The binder covered a patch of strands and adjoining loops on a bacterial MOSC domain-containing protein, where hydrophobic side chains and glycines lay among lysines and glutamates.

Target sequence: MAKMAFNMVFTKHPNGTYEPSRKVKLGKELSGPGKYFSHSNYFGPINIADLSGCEIEAVEEGDTLVIKEFS

The binder was a nanobody (VHH) that started from this sequence: QVQLQESGGGLVQAGGSLRLSCAASGSSISDYYMGWYRQAPGKQRELVAVISDDLRVYADSVKGRFTISRDNAKNTVYLQMDSLRPEDTAVYYCNAIDIENPDVQYWGQGTQVTVSS

Modelled complex:
Amino acid sequence: MAKMAFNMVFTKHPNGTYEPSRKVKLGKELSGPGKYFSHSNYFGPINIADLSGCEIEAVEEGDTLVIKEFS
Amino acid sequence: QVQLQESGGGLVQAGGSLRLSCAASGSSISDYYMGWYRQAPGKQRELVAVISDDLRVYADSVKGRFTISRDNAKNTVYLQMDSLRPEDTAVYYCNAIDIENPDVQYWGQGTQVTVSS
């Protein structure tokens, strides 16, 4: 399990959206580069745009970063 | 379908603790992302914490002070609230989001938490 800053996993774009920098899993939901999240566009159960001040705890499973905690 | 009933709210002095409970019926909590949200007067409802088998989330404003947990045998989710501040005063709502269909959500009626200075 590794701790990392939110912006190491999600890139903020000038239009205010967030894009995963790599393949990610949150709960049962998969995402990755090319997907854009906003305050109106949830990643599974979570509006990750509201969590940009958090740290992320995650584990590597193959090519996918499996997110276990925002805090 | 799941029905949610919160309990444990009340009046507490700043620095104190409360434990909220959310008893679920009709379905197993293991099928849902279970969570706590809160709404203070004049403010939008905001996320407090979420738990599932694979995920735990805390809002930045509560990290280190609040702990979400669950007891699958009792079909109940808890929010342990320590080091309470007046800013934590709100109605706290239990929430269940269907893991297989996240657009489907269920809400409890809410429980009032009031933190006096």
């Amino acid at each position: 399990m590794a701790k990392m800053a939110f912006n190491m996993v999600f890139t903020k774009h000038p239009n205010g959206t967030y894009e995963p920098s790599r393949k990610v899993k949150l709960g049962k939901e998969l995402s990755g580069p090319g997907k854009y999240f906003s305050h109106s566009n949830y990643f599974g159960p979570i509006n990750i745009a509201d969590l940009s001040g958090c740290e992320i705890e995650a584990v590597e499973e193959g090519d996918t970063l499996v997110i276990k905690e925002f805090s | 379908q799941v029905q949610l009933q919160e309990s444990g709210g009340g009046l507490v002095q700043a620095g104190g603790s409360l434990r909220l409970s959310c008893a679920a019926s009709g379905s197993s909590i293991s099928d849902y992302y279970m969570g706590w949200y809160r709404q203070a007067p004049g403010k939008q409802r905001e996320l407090v914490a979420v738990i599932s088998d694979d995920l735990r989330v805390y809002a930045d404003s509560v990290k280190g002070r609040f702990t979400i947990s669950r007891d699958n045998a009792k079909n109940t989710v808890y929010l342990q609230m320590d080091s309470l501040r007046p800013e934590d005063t709100a109605v706290y709502y239990c929430n269940a989001i269907d893991i297989e269909n996240p657009d489907v959500q269920y809400w409890g009626q809410g429980t009032q938490v009031t933190v006096s200075s």

Nothing was measured in a laboratory: every structure and outcome was computed. Residues are numbered sequentially along each chain, not by an antibody scheme. Each candidate was compared with the parent sequence, the best design at that point.

In the starting model, CDR2 residues Arg56 and Tyr58 paired their backbone with the target strand carrying Lys68 and Phe70, while CDR1 and CDR3 reached the target loops around Lys28 and Pro45.

The first candidate combined Y33F, D54N and I97V, and the parent sequence was predicted to remain the far better binder. Binder Tyr33 had rested on target Gly27 and Pro45 and hydrogen-bonded to the Lys28 backbone. Binder Asp54 had formed a salt bridge with that lysine, and Ile97 had touched the proline. The candidate could not be placed reliably, so the costs of removing a hydroxyl, a charge and a little bulk could not be separated.

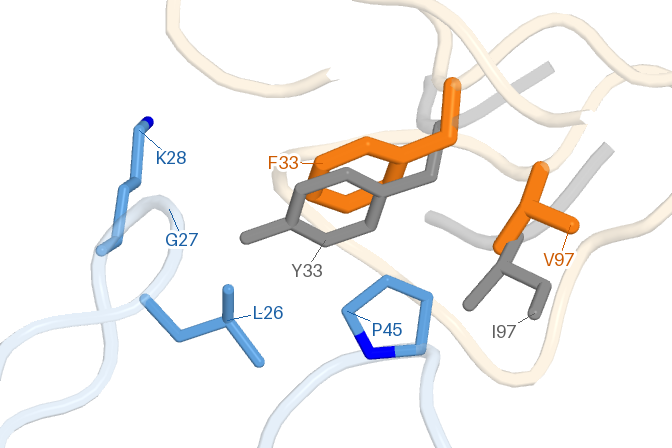
Y33F and I97V are shown near target Gly27, Lys28 and Pro45, with old side chains gray, new ones orange and target residues blue. In every panel, a dashed line is a polar contact in that particular model; the discussion ignores those that don't recur across predictions.

After V50Y, D54E and L55P, predicted binding was greatly reduced. Binder Val50 had lain against target Ile46, and Leu55 against target Leu26, but no dependable arrangement remained. Glutamate kept the charge at 54, whereas tyrosine may have crowded the interface and proline may have distorted CDR2 beside its paired backbone.

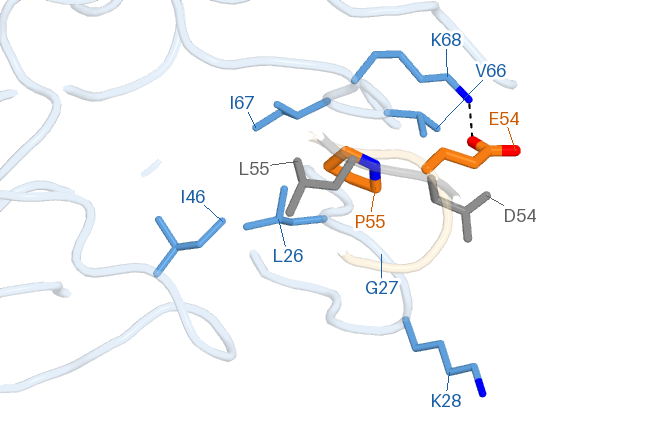
L55P and D54E are shown with target Leu26, Lys28, Ile46 and Lys68.

The I99W variant roughly kept its predicted affinity. Tryptophan in CDR3 leaned on target Lys28 just as isoleucine had, and the larger ring found no new partner. The edit was not carried forward.

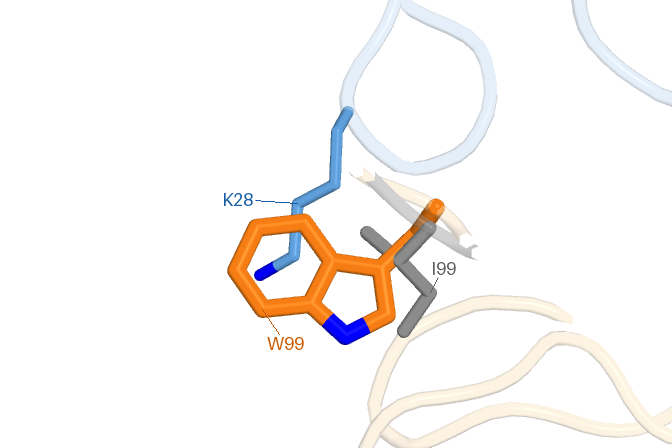
I99W is shown beside target Lys28.

Carrying V50T, L55S and V57A, the binder was severely impaired in modelled binding. The original CDR2 side chains had together covered target Leu26, Ile46, Leu51 and Phe70. Their smaller or more polar replacements probably buried this hydrophobic surface poorly, although there was no trustworthy complex to inspect.

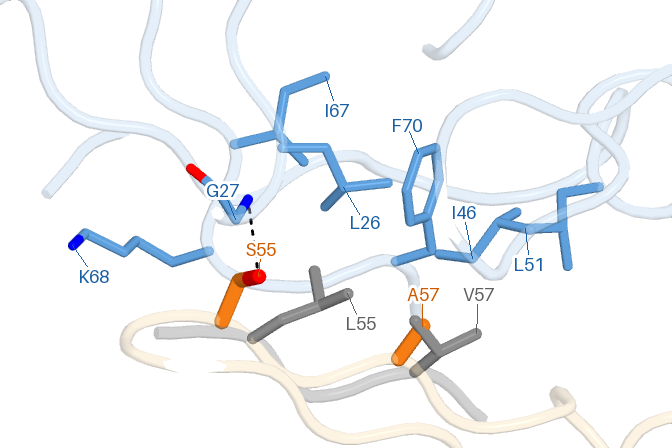
L55S and V57A are shown among target Leu26, Ile46, Leu51 and Phe70.

Per the model, V50Q, R56Y and V57Q sharply impaired recognition of the target. The binder's valines had contacted target Ile46, with Val57 also reaching target Leu51 and Phe70, and the candidate's position became uncertain. Binder Arg56 had bonded through its backbone, which tyrosine could in principle also do, so polar amides facing nonpolar residues were a plausible but unisolated cause.

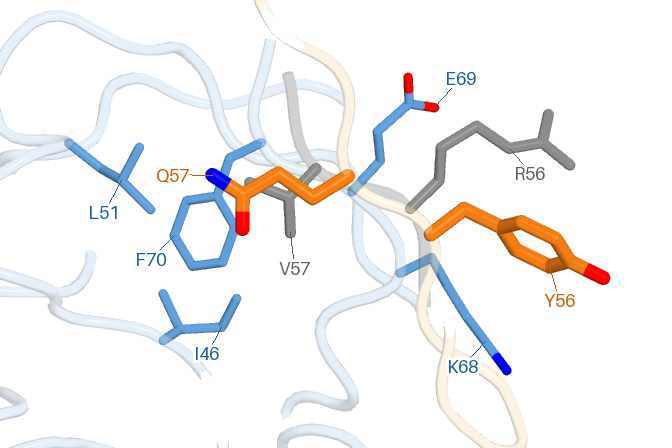
V57Q and R56Y are shown with target Ile46, Leu51, Lys68 and Phe70.

With D54G, L55N and I99F in place, the candidate was expected to fall far behind the parent sequence. The edits removed the carboxylate paired with target Lys28, put a polar group where leucine had met target Leu26, and enlarged the CDR3 residue beside that lysine. No clear binding mode emerged to show which mattered most.

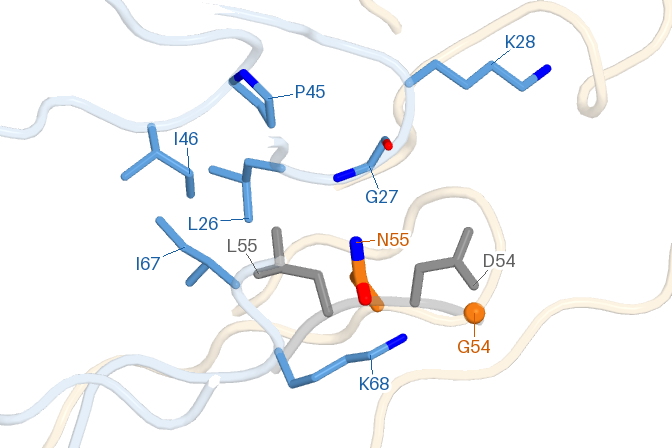
L55N and D54G are shown near target Leu26, Gly27 and Lys28.

Computed binding after L55F was improved. Where leucine had reached only target Leu26, phenylalanine also met Gly27, Pro45 and Lys68, suggesting that the broad ring filled the space between loops and strand more completely. Elsewhere, binder Tyr58 gained contact with target Glu69 and framework Lys63 formed a salt bridge with target Glu55, while binder Tyr33 lost its hydrogen bond. This candidate became the parent sequence.

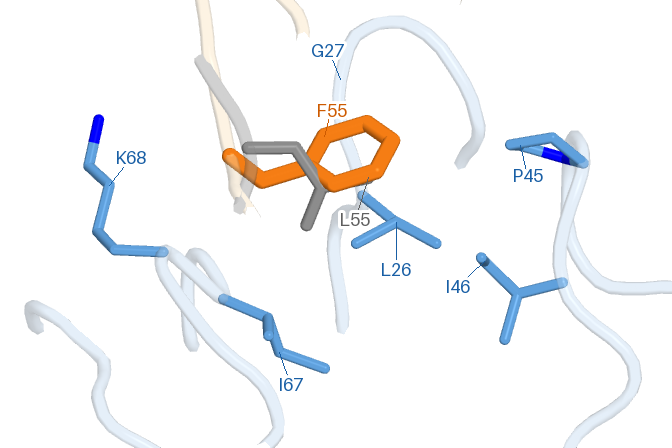
L55F is shown among target Leu26, Gly27, Pro45 and Lys68.

The variant with Y33F, S52L and I97M gained predicted affinity. Binder Tyr33 had by then touched only target Pro45, whereas phenylalanine spanned Phe43, Gly44 and Pro45. Binder Ser52 had lacked a steady partner, but leucine reached target Gly27 and Phe43. At binder position 97, methionine lay along target Gly44 and Pro45, where isoleucine had only grazed the proline. Glycines leave the backbone exposed, which may have let these nonpolar groups approach closely. Binder Asp53 also gained a hydrogen bond to the target Lys28 backbone, while the Phe55 ring left target Gly27 and Pro45. All three edits were carried forward, with the credit shared.

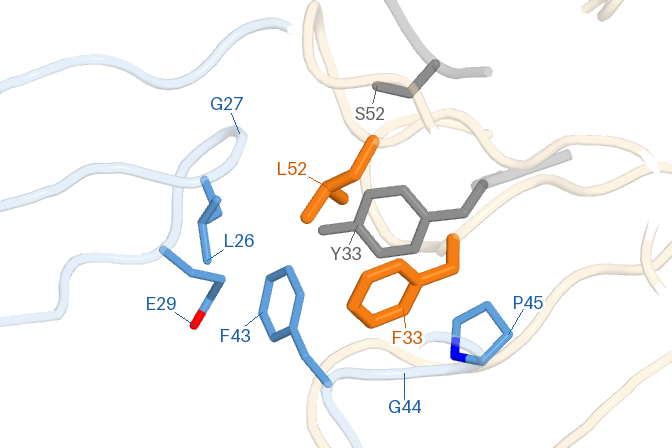
Y33F and S52L are shown with target Gly27, Phe43, Gly44 and Pro45.

Carrying F33Y, F55L and I99R, the binder was predicted to be much weaker than the parent sequence. Binder Phe55 had settled among target Leu26, Phe43, Ile46, Ile67 and Phe70, but leucine reached only Leu26 and Lys68. Binder Tyr33 hydrogen-bonded to target Glu29 and gave up Phe43 and Gly44. Binder Ile99 had touched that glutamate, yet arginine found no lasting partner despite its complementary charge. Reduced hydrophobic burial seemed the likeliest explanation.

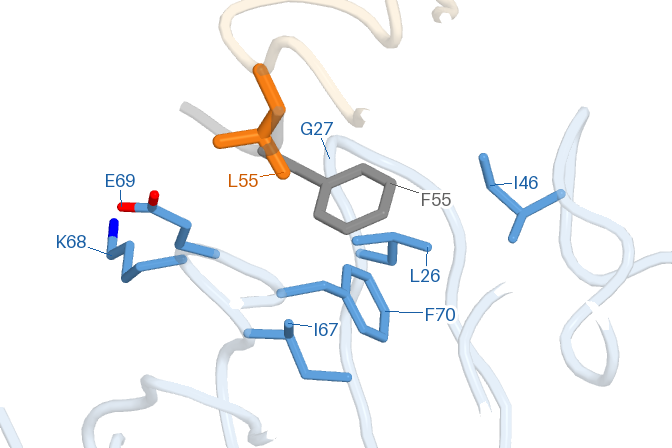
F55L is shown among target Leu26, Ile46, Ile67, Lys68 and Phe70.

According to the model, F33Y, D54T and I99P greatly weakened recognition. Binder Tyr33 kept target Gly44 and Pro45 but again missed Phe43. The salt bridge from binder Asp54, now directed at target Lys68, gave way to a threonine hydrogen bond, and binder Pro99 did not hold target Glu29. The binder's unedited Asp53 also lost its bonds to target Lys28, so the disturbance appeared to spread.

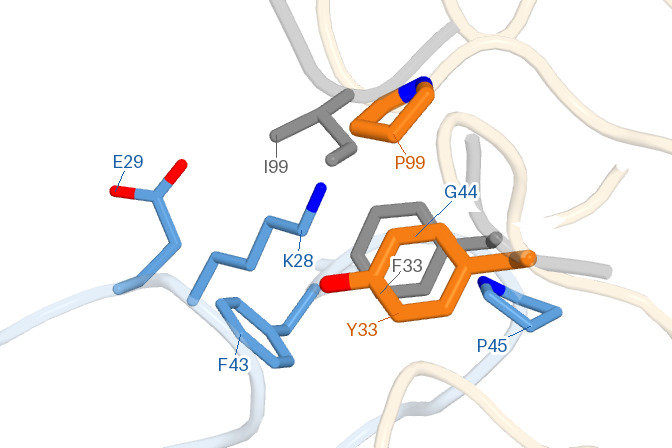
F33Y and I99P are shown near target Glu29, Phe43, Gly44 and Pro45.

Had V50F, D53N and V57L gone ahead, the result would have been a far poorer predicted binder than the parent sequence. Binder Asp53 had engaged both the backbone and the charged tip of target Lys28, and asparagine could not supply the salt bridge. The valines had fitted against target Pro45, Ile46 and Leu51, where larger residues may have lacked room. The modelled complex was too uncertain to distinguish these explanations.

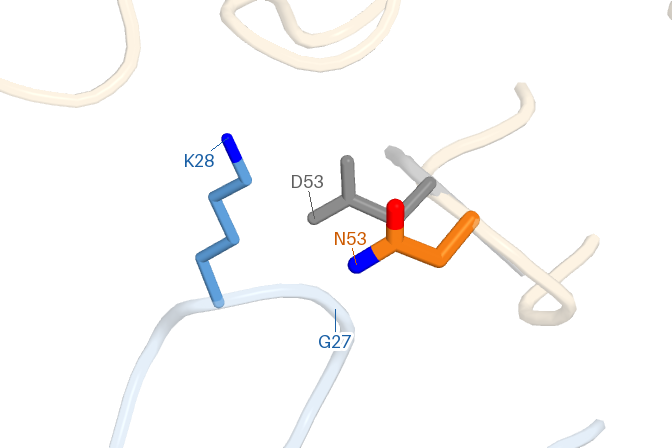
D53N is shown beside target Gly27 and Lys28.

Following D54S, F55R and I99V, computed binding dropped steeply. Serine removed the charge paired with target Lys68, arginine brought a positive charge to the hydrophobic hollow beside it, and valine shortened the side chain facing target Glu29. The candidate had no well-defined placement, and the cost of burying arginine was one plausible reason.

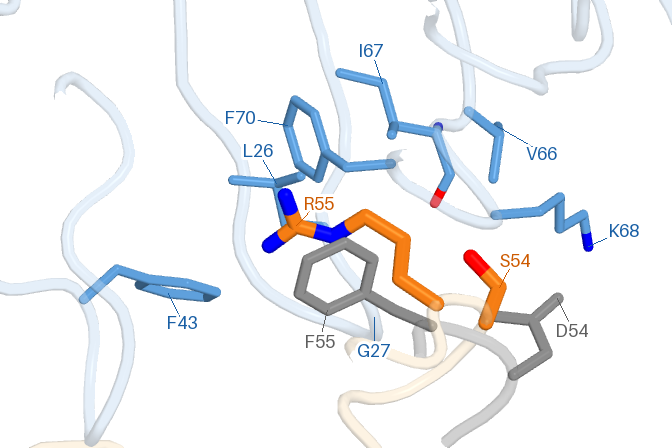
F55R and D54S are shown with the variant laid onto the parent sequence's pose, near target Leu26, Phe43, Lys68 and Phe70.

The variant bearing D53E, D54G and R56S lost much of its predicted affinity. In the parent sequence, these positions had formed salt bridges with target Lys28, Lys68 and Glu69, respectively. Lengthening the first side chain and removing the other charges may have undone that complementarity, though no reliable structure confirmed it.

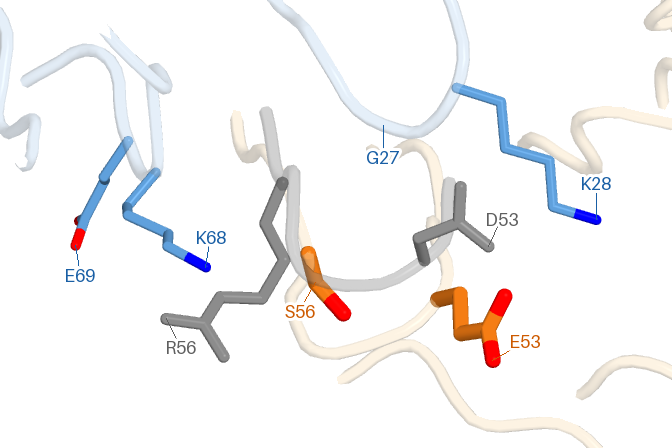
D53E and R56S are shown with target Gly27, Lys28, Lys68 and Glu69.

With S30Q, F55I and R56Y, the binder was heavily impaired in modelled binding. Binder Gln30 lost the backbone hydrogen bond that serine had made to target Lys28. Binder Ile55 touched only target Leu26 and Gly27, apparently too short to replace the ring. Binder Tyr56 bonded to the backbone of target Phe70 instead of Lys68 and lacked the salt bridge to Glu69. Binder Val50 also lost target Pro45 and Ile46, suggesting that CDR2 had shifted.

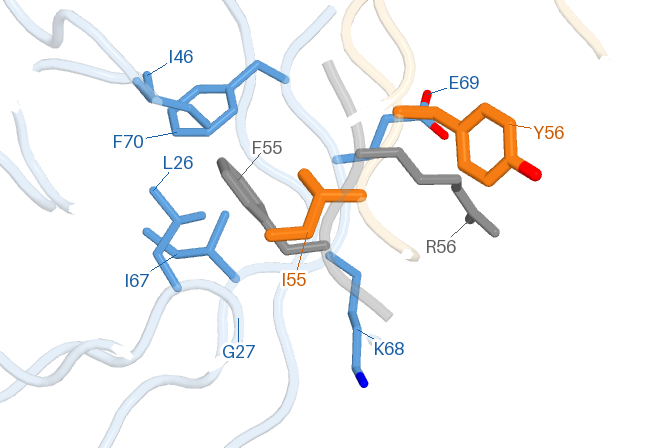
F55I and R56Y are shown near target Leu26, Gly27, Lys68, Glu69 and Phe70.

Per the model, P102L strongly impaired recognition of the target. The CDR3 proline had made no steady contact, and leucine reached target Gly44, but binder Asp53 lost its contact with target Gly27 and its salt bridge to Lys28. Replacing the rigid proline may have changed how the binder sat, at a cost greater than the new contact repaid.

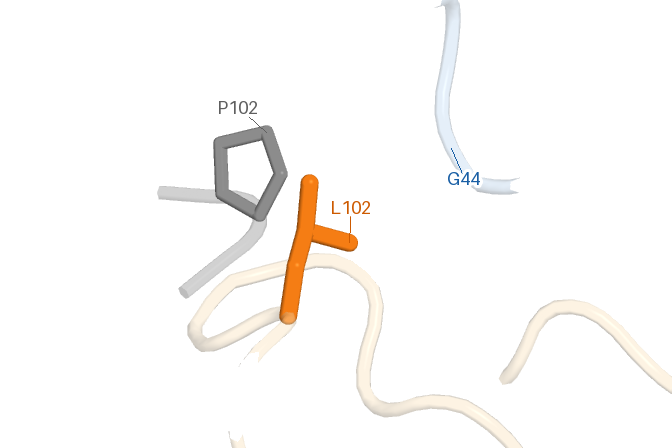
P102L is shown beside target Gly44.

When S30E, P102L and V104D were made together, the candidate was predicted to outperform the parent sequence. Binder Glu30 kept serine's backbone hydrogen bond to target Lys28, Leu102 again met target Gly44, and binder position 104 had no steady partner before or after. This time binder Asp53 held its contacts. Added negative charge may have suited the target's lysines, but the contacts did not explain why the combination fared so differently from P102L alone. All three edits entered the parent sequence.

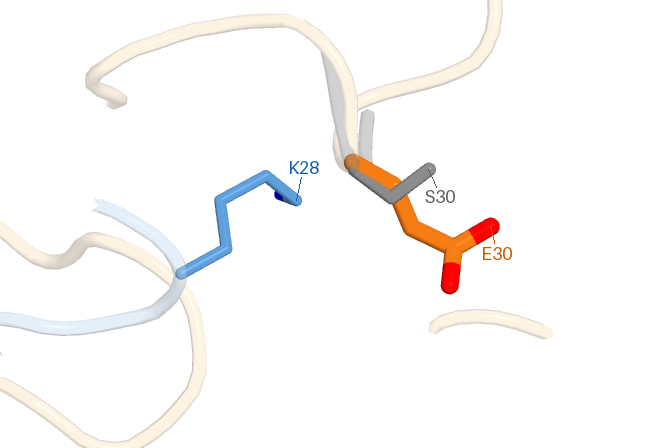
S30E is shown beside target Lys28.

Predicted binding after L52I was greatly reduced. Leucine had touched target Gly27 and Phe43, whereas isoleucine held neither, and binder Glu30 and Asp53 lost their hydrogen bonds to target Lys28. Because the two side chains are isomers, shape was the likely cause: branching next to the backbone may have unsettled the neighboring contacts.

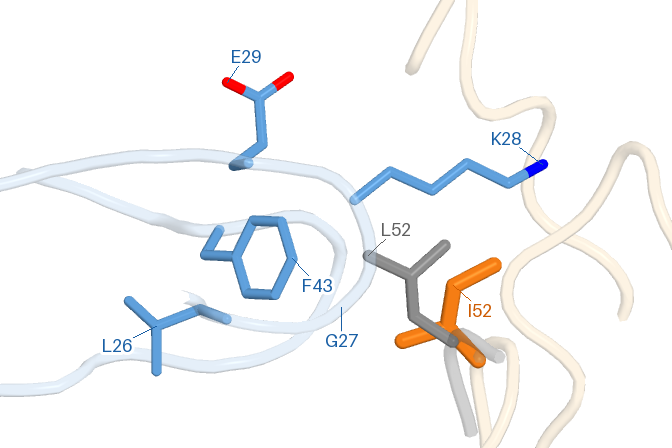
L52I is shown with target Gly27, Lys28 and Phe43.

The F55S variant suffered a large loss of predicted affinity. The ring had been surrounded by target Leu26, Phe43, Ile46, Ile67, Lys68 and Phe70, and with serine the binder could not be positioned with confidence. A small polar side chain presumably left the hollow unfilled, consistent with phenylalanine's earlier advantage over leucine.

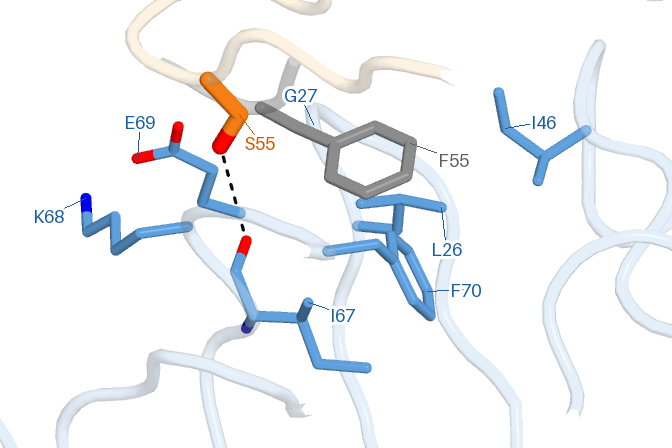
F55S is shown among target Leu26, Ile46, Ile67, Lys68 and Phe70.

The best design overall carried S30E, Y33F, S52L, L55F, I97M, P102L and V104D, and was predicted to bind far better than the start, with a confidently modelled interface.

Final sequence: QVQLQESGGGLVQAGGSLRLSCAASGSSIEDYFMGWYRQAPGKQRELVAVILDDFRVYADSVKGRFTISRDNAKNTVYLQMDSLRPEDTAVYYCNAMDIENLDDQYWGQGTQVTVSS

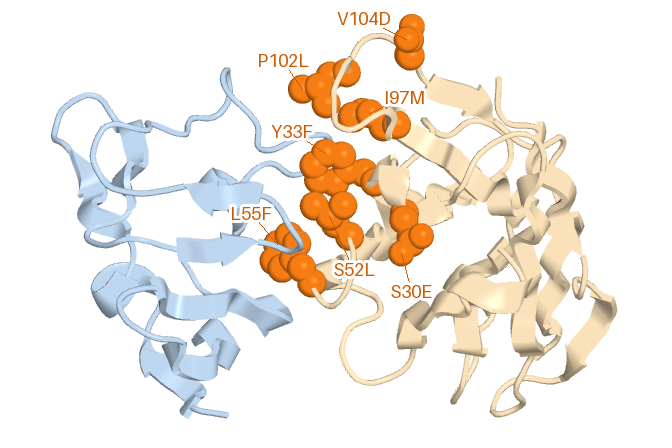
The whole final complex is shown with the target pale blue, the binder pale orange and side chains that differ from the start as orange spheres.

The predictions favored an interface carried by CDR2, with the backbone of binder Arg56 paired to target Lys68. Single edits gave the clearest support to phenylalanine at binder position 55, in the hydrophobic hollow, and to leucine over isoleucine at 52. Grouped edits suggested keeping compact valines at binder positions 50 and 57 against target Ile46, and aspartates at 53 and 54 facing target Lys28 and Lys68. They also favored nonpolar binder Phe33 and Met97 over the target loop from Phe43 to Pro45. Binder position 99 tolerated tryptophan without benefit, while Leu102 was favored only alongside Glu30 and Asp104. The predictions argued against smaller or polar residues at binder position 55 and, less directly, against bulky or polar residues at 50 and 57 or any change that pulled Asp53 away from target Lys28.